The target was a (2Fe-2S) ferredoxin domain-containing protein from Sphingomonadaceae.

Target sequence: MAPQLKRVPSAWTGAVLVCGKCSKKLDGGFGKKGRAPLARMLRKIMGLKKGRKATLGVVETRCLGLCPRDAVAMIDGRAPGTWLVVPRGADVVELAARLEQERSGGAGPVDAS

Starting nanobody, numbered sequentially along its chain: QVQLQESGGGLVQAGGSLRLSCAASGTTSDYYFAGWYRQAPGKERELVAGIFRTGATYYADSVKGRFTISRDNAKNTVYLQMNSLKPEDTAVYYCAVGSGGSRGPHSGGEYWGQGTQVTVSS

Predicted starting complex, target first:
């Protein structure tokens, strides 16, 4: 017998998980001066609202178990079968665009299949 | 419901220019991302240019310096200016936008136009 679950609406279309431990180790690493954490830069570039009203959830997680050198591990929850290793100083606009491209590569104009 | 209508495609000689338009109806809200994708026969669809709500833009390497994406929020329209066109740019071009759940918790997502053909002859 499944329990009754309270449901809370959100505007999220997906979740992006950013390793918090990696972010702490870099102590920033992104943005013009290299001082911004990856999750913060993603939210800024994409203009994401706070909380449930964001169109995409960007979440800093505990250690994901992939501990890359001088980089941040992240997962696009819309395509979780391939994890991403984002090196210090990567162009975050390009990263955000690649996430949209990978999401859309599996989606497209509505089709019966 | 959001509906997207692309226009501006057609046949053009190499070196020429085209301007694609993508008009959105059914909402006046800003989308967090709008993008132009293209798909040539036998190839996977690729993101050519994108623009985020913040104005940040992205271009695929194959089109940098030749294509410019822009948006007019008053007209709820996204444009792709394509200059110095090459035969390799021949494809169906699609507009897509990403938005949140505007009609309830499960209505958010990606919306696509039907596509406009761009053919660049040598």

Every structure and outcome described here was predicted by computation, and none has been tested experimentally.

## Variant 1: Y32Q and P105T

The Y32Q, P105T form of the binder was predicted to grip the target about as tightly as the starting design, which remained the incumbent. In CDR1, Y32 had rested against target M46, T55 and E100 and hydrogen-bonded to target E100 and R103. Glutamine traded all this for a hydrogen bond to the M46 backbone, while position 105 in CDR3 made no lasting contact as either residue. The lost contacts did not explain the even result.

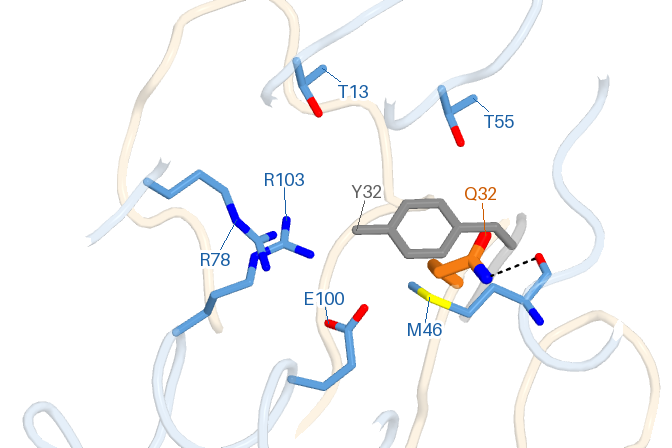
Y32Q near target M46, T55, E100 and R103, with the old side chain gray, the new one orange and target residues blue. Dashes in these pictures mark polar contacts in a single prediction; the text counts only contacts that most of the models share.

## Variant 2: G100S

With G100S, the binder was predicted to grip far worse, and the mutation was dropped. This CDR3 glycine had only grazed target A11, T13 and T55, yet with serine the binder could not be placed reliably. Glycine allows backbone angles and close approaches that other residues do not, so the loop may have needed its flexibility or small size.

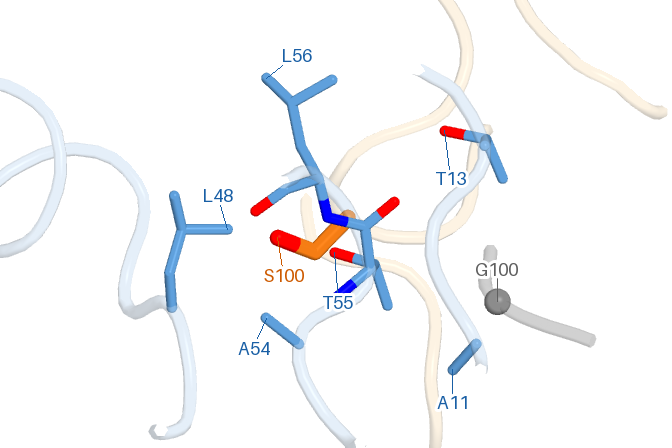
G100S laid onto the earlier design's pose, near target A11, T13 and T55.

## Variant 3: F33N and S99T

For F33N with S99T, binding was expected to decrease relative to the incumbent, and neither was kept. F33 in CDR1 had lain against target E100, and S99 in CDR3 had brushed target T13. The variant had no dependable pose. Losing the broad aromatic face was a plausible cause, but the two mutations could not be judged separately.

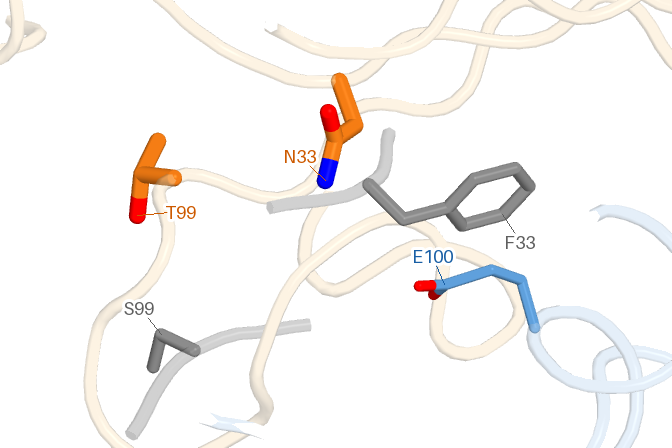
F33N and S99T, shown with target E100.

## Variant 4: G98R and S102G

The G98R, S102G form was predicted to grip more tightly and became the incumbent. Neither CDR3 position had made a stable contact before, and G102 still made none. R98, however, formed a salt bridge with target E100 and a hydrogen bond to its backbone, despite approaching the positive target R103. In the framework, binder Y37 gained a hydrogen bond to the E100 backbone, and the backbone of binder L47 gained one to target Q101. Charge pairing was the likeliest benefit, although the new glycine may also have helped the loop settle.

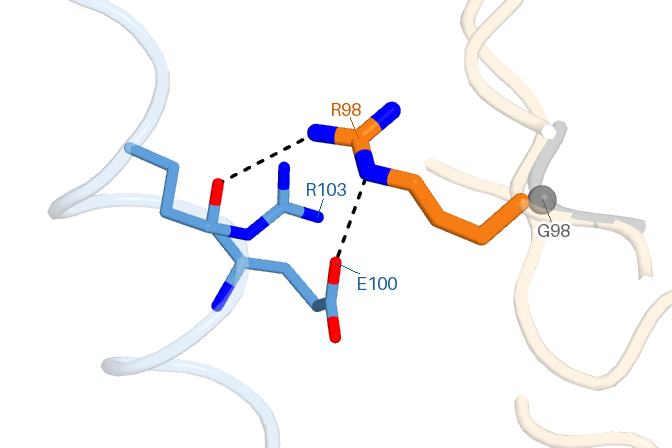
G98R, shown with target E100 and R103.

## Variant 5: F33K

With F33K, the modelled grip was far worse, and the incumbent stood. Lysine might seem a natural partner for target E100, but replacing the ring that had leaned on this glutamate left the binding pose uncertain. Position 33 apparently needed a flat packing surface more than a positive charge, which binder R98 already supplied.

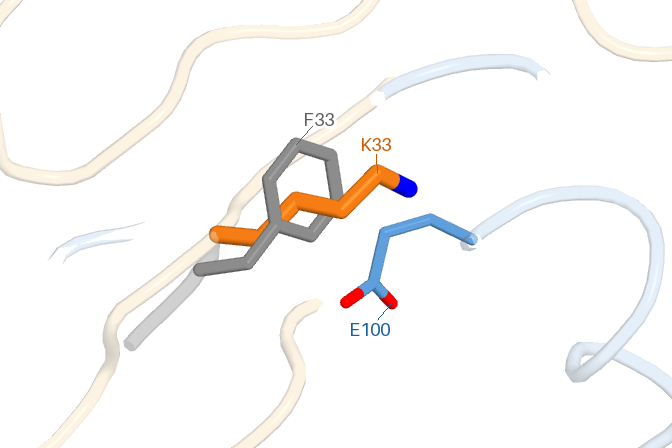
F33K, shown with target E100.

## Variant 6: F33K and T54F

When F33K was combined with T54F, binding was expected to fall far below the incumbent's, and both were discarded. T54 in CDR2 had nestled against target I45 and hydrogen-bonded to its backbone, which a phenylalanine side chain cannot do. No trustworthy pose emerged. Since F33K alone had been very damaging, this said little about T54F.

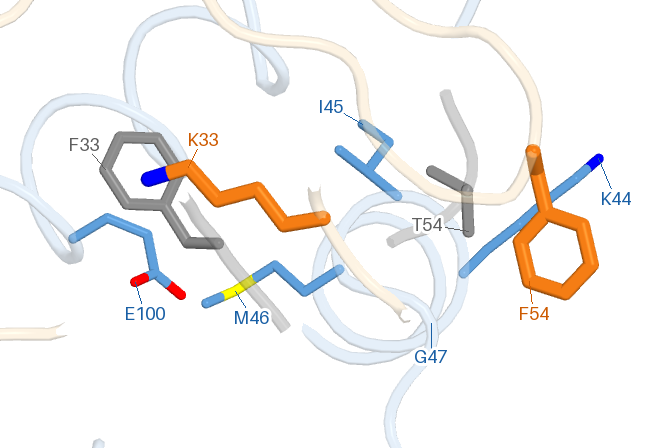
T54F and F33K, shown with target K44, I45, M46, G47 and E100.

## Variant 7: F33W and R53L

The F33W, R53L form was predicted to grip less tightly and was set aside. Tryptophan kept the contact with target E100 and also reached target A97. In CDR2, R53 had hydrogen-bonded to the backbone of target M46 and G47, which leucine only skimmed. The hydrogen bonds from binder Y37 and L47 also disappeared. Either the missing arginine or the bulkier ring could have been responsible.

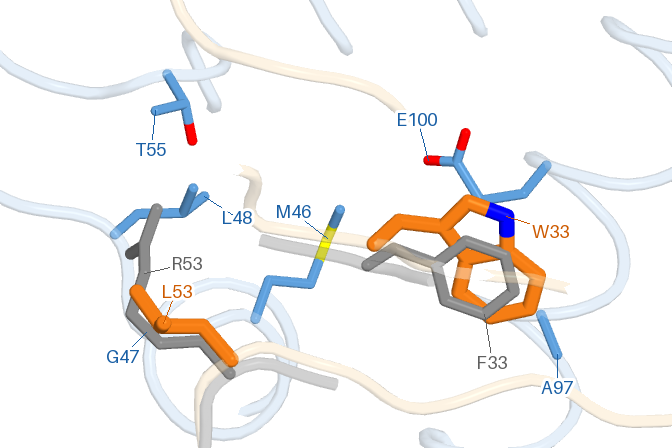
R53L and F33W, shown with target M46, G47, A97 and E100.

## Variant 8: T54S

With T54S, the binder was predicted to grip better, and this variant became the incumbent. Serine preserved both the packing against target I45 and the hydrogen bond to its backbone. Nearby, binder Y32 gained contact with target L48, and binder R53 with target G47. Removing a methyl group while keeping the hydroxyl probably let the binder sit closer to this helix end and the loop that follows it.

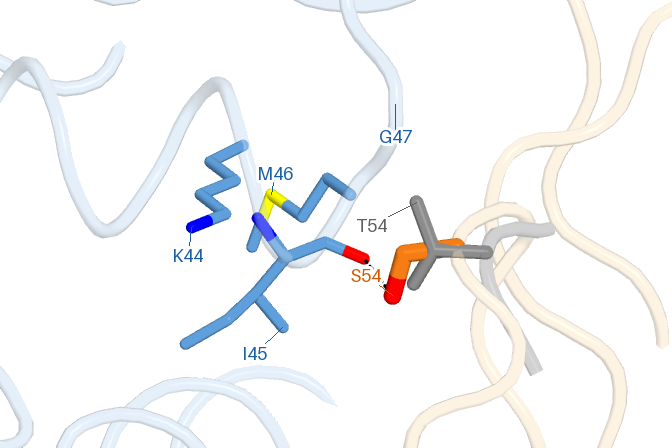
T54S, shown with target K44, I45, M46 and G47.

## Variant 9: E110R

Once E110R was introduced, binding was expected to increase, and the mutation was carried forward. E110 in CDR3 had formed a salt bridge with target R103, but in the starting design it had also sat near the like-charged target E100. Arginine made a salt bridge with E100 and took over the hydrogen bond to its backbone from binder R98. Framework residues Y94 and W112 lost contact with target P109, and R98 now lay near the positive target R78. Pairing with E100 evidently outweighed these costs.

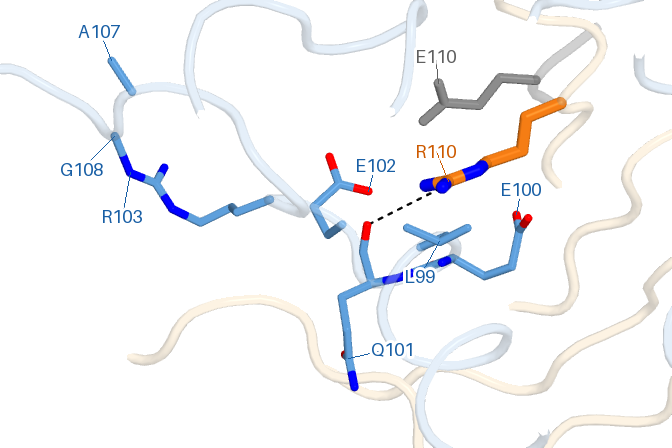
E110R, shown with target L99, E100, Q101 and R103.

## Variant 10: R53I and G108P

The R53I, G108P form was predicted to grip far less tightly and was rejected. Isoleucine still touched target G47 but lacked the arginine's hydrogen bonds to the G47 backbone and target T55. In CDR3, binder G108 had been in faint contact with target T13 and R78, whereas proline pressed against target A11, W12 and T13. Binder R110 lost its salt bridge to target E100, perhaps because proline reshaped the loop. The added packing did not make up for the combined losses.

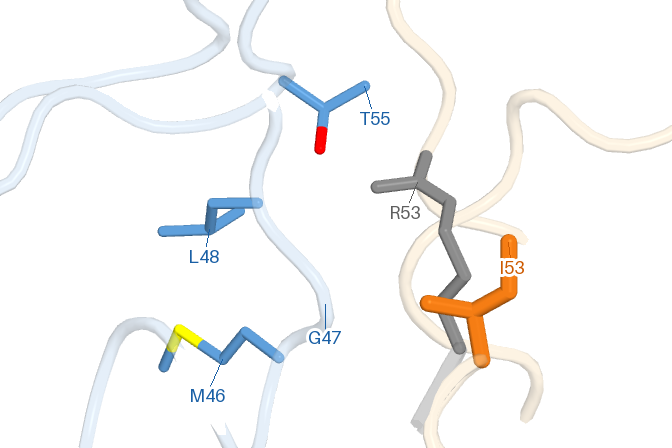
R53I, shown with target M46, G47, L48 and T55.

## Variant 11: R53K and Y58I

With R53K and Y58I, the computed grip was worse, and neither was retained. Lysine kept the charge and the contact with target G47, but not the hydrogen bonds to G47 and target T55. In CDR2, Y58 had spanned target E94 and A97, while isoleucine reached only A97. Binder L47 also lost A97, and small gains at target I45 and V93 did not compensate. Either mutation could have carried the cost.

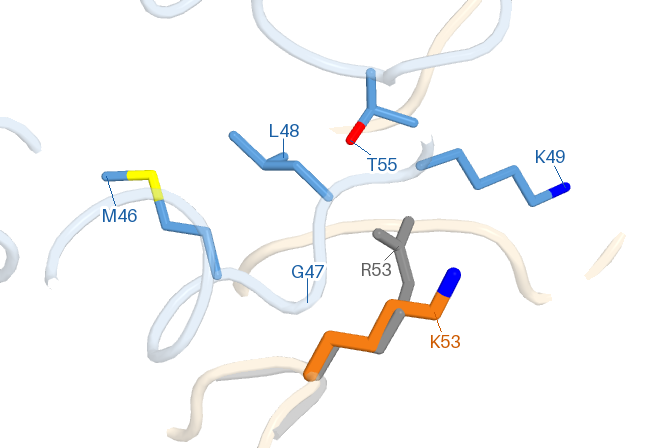
R53K, shown with target G47, K49 and T55.

## Variant 12: F52Y

For F52Y, binding was expected to decrease relative to the incumbent, so phenylalanine stayed. This CDR2 ring had sat against target I45, M46 and A96. Tyrosine kept those contacts and added hydrogen bonds to the backbone of target A96 and A97, while binder K64 gained a salt bridge to target E94. The contacts alone therefore did not explain the decline. Possibly, burying a hydroxyl in this nonpolar patch cost more than its hydrogen bonds returned.

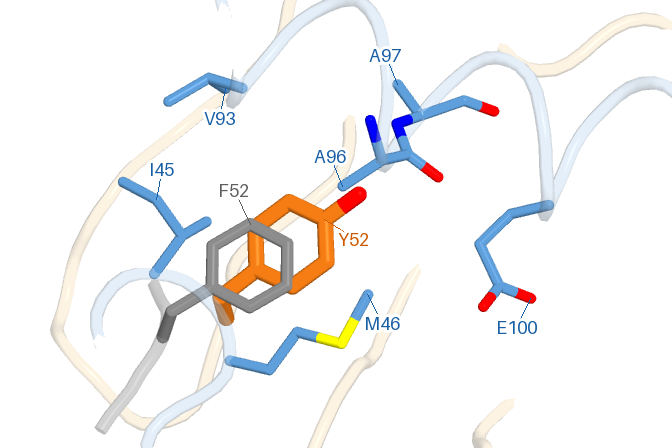
F52Y, shown with target I45, M46, A96 and A97.

## Variant 13: F33H

The F33H form was predicted to grip about as tightly as the incumbent and was not adopted. Histidine lay against target E100 as phenylalanine had, although the pose shifted. Binder F52, R53 and A56 gained contacts with target E100, K49 and I45, respectively, while binder Y32 lost target L56 and R78 and binder L47 lost target A97. Only the variants with a ring at position 33 had given a dependable pose, which suggested that a flat side chain mattered there.

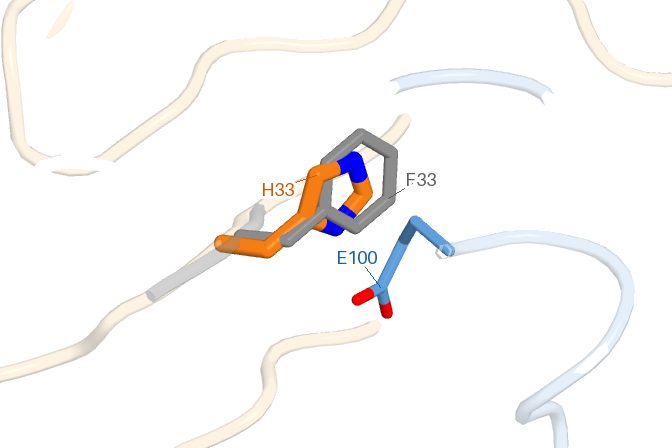
F33H beside target E100, with the old binder laid onto the new pose.

## Variant 14: F52T

With F52T, the binder was predicted to grip far worse, and the incumbent remained. Threonine touched target I45 and hydrogen-bonded to its backbone but no longer reached target M46 or A96. Binder R53 also lost its bond to target T55 and came near the positive target K49. Together with F52Y, this pointed to a site that suited a large, wholly nonpolar side chain.

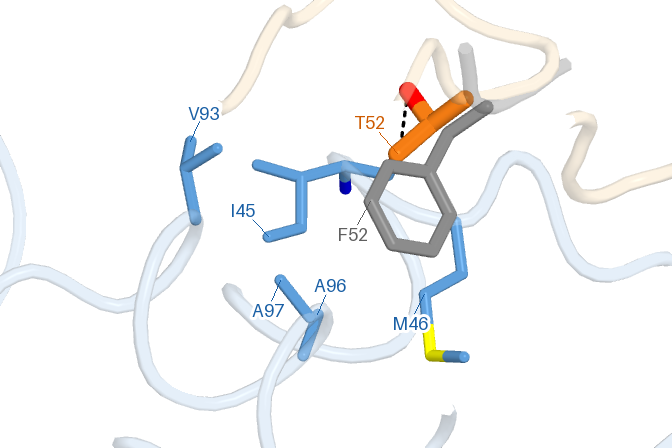
F52T, shown with target I45, M46 and A96.

## Variant 15: S99Q

For S99Q, binding was expected to stay level with the incumbent, which was kept. Serine and glutamine both made only glancing contact with target T13, and a new salt bridge between binder K64 and target E94 brought no clear benefit. This peripheral position seemed to have room for a longer polar side chain but little use for one.

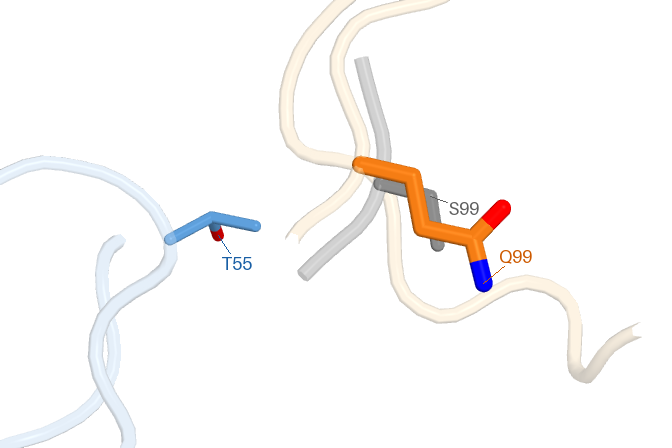
S99Q, shown with target T55.

## Variant 16: R110H

The R110H form was predicted to grip less tightly and was dropped. Histidine is shorter than arginine and mostly uncharged at neutral pH, and it kept neither the salt bridge to target E100 nor the hydrogen bond to its backbone. Binder R53 also lost its bond to target T55. Framework residues R45, Y94 and W112 gained contact with target P109, but this again appeared to be worth less than pairing with E100.

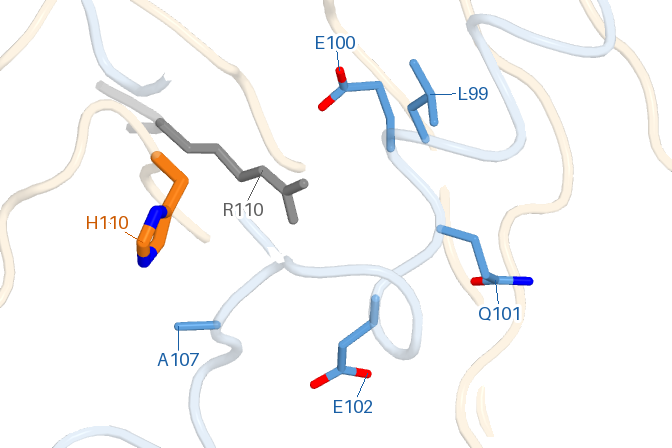
R110H, shown with target L99, E100 and Q101.

## Variant 17: T57L

With T57L, the modelled grip was about the same, and the incumbent was unchanged. Both side chains at this CDR2 position merely brushed target V93. Binder A56 gained contact with target I45, while binder R53 lost its bond to target T55. Leucine probably lay too far from the target for its nonpolar surface to help.

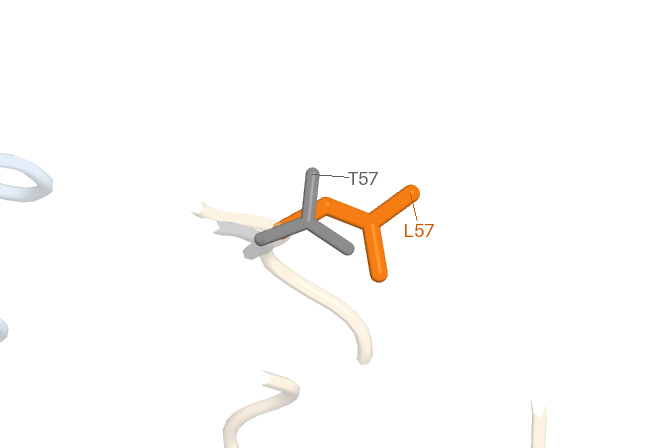
T57L, with no target residue close enough to be drawn.

## Variant 18: R98Y

Once R98Y was introduced, binding was expected to drop far below the incumbent's, so arginine stayed. R98 had lain along target E100 and formed a salt bridge with it. Tyrosine instead leaned on target R103, and the pose shifted. Even though the mutation removed a positive charge near target R78, the E100 pairing appeared to matter much more, probably helping to hold the binder in position.

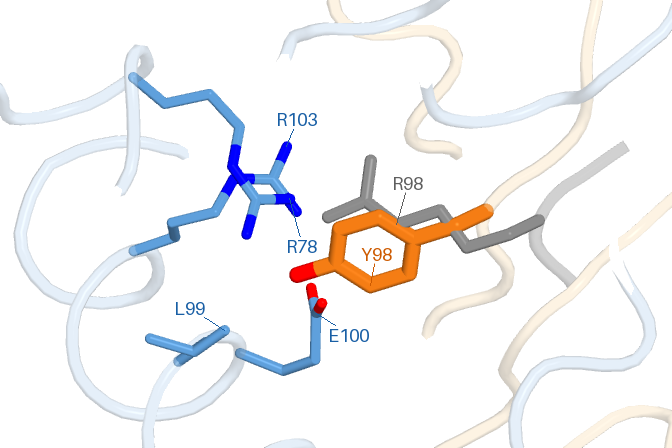
R98Y, shown with target R78, E100 and R103.

## Variant 19: S54T and S99Y

The S54T, S99Y form was predicted to grip far less tightly and was not kept. Threonine retained the hydrogen bond to the backbone of target I45 but lost serine's packing against that residue. Y99 made no lasting contact, where serine had grazed target T13, and binder Y32 lost its contacts with target L48, L56 and R78. The result agreed with the earlier preference for serine at 54, although the bulky tyrosine may have shared the blame.

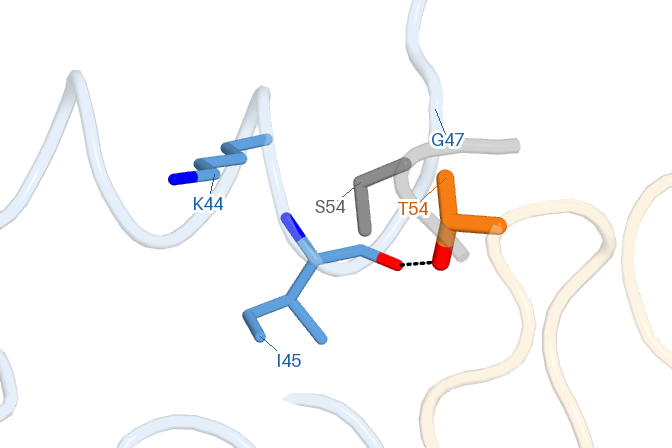
S54T, shown with target K44, I45 and G47.

## The resulting design

The best design overall was variant 9, carrying G98R, S102G, T54S and E110R. It was predicted to bind far better than the starting nanobody, with a confidently modelled interface.

Final sequence: QVQLQESGGGLVQAGGSLRLSCAASGTTSDYYFAGWYRQAPGKERELVAGIFRSGATYYADSVKGRFTISRDNAKNTVYLQMNSLKPEDTAVYYCAVRSGGGRGPHSGGRYWGQGTQVTVSS

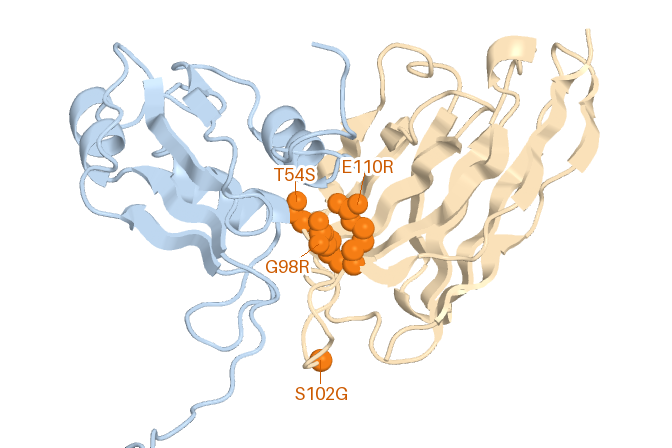
The whole final complex, with the target pale blue, the binder pale orange and the side chains that differ from the start as orange spheres.

## What the target wanted

The predictions favored a binder organized around target E100. Arginines at binder positions 98 and 110 paired with its charge, Y32 and Y37 hydrogen-bonded to it, and a ring at 33 lay against it. Phenylalanine and histidine served about equally well as that ring.

They also favored a close fit to the target's nonpolar helical surface and the adjoining loop. This called for phenylalanine at binder position 52, against target I45, M46 and A96, and a small hydroxyl side chain, preferably serine, at 54. Binder R53 supplied hydrogen bonds to target G47 and T55, and binder Y58 covered target E94 and A97. Both seemed worth keeping, although neither was mutated alone. Binder positions 32, 57 and 99 tolerated some change without gain.

The predictions argued against lysine at binder position 33, a hydroxyl-bearing replacement at 52, the loss of either arginine facing target E100, and even a small side chain in place of binder G100. Extra hydrogen bonds or packing did not by themselves improve predicted binding, especially when they came at the expense of the salt bridges to E100 or the nonpolar fit around binder F52.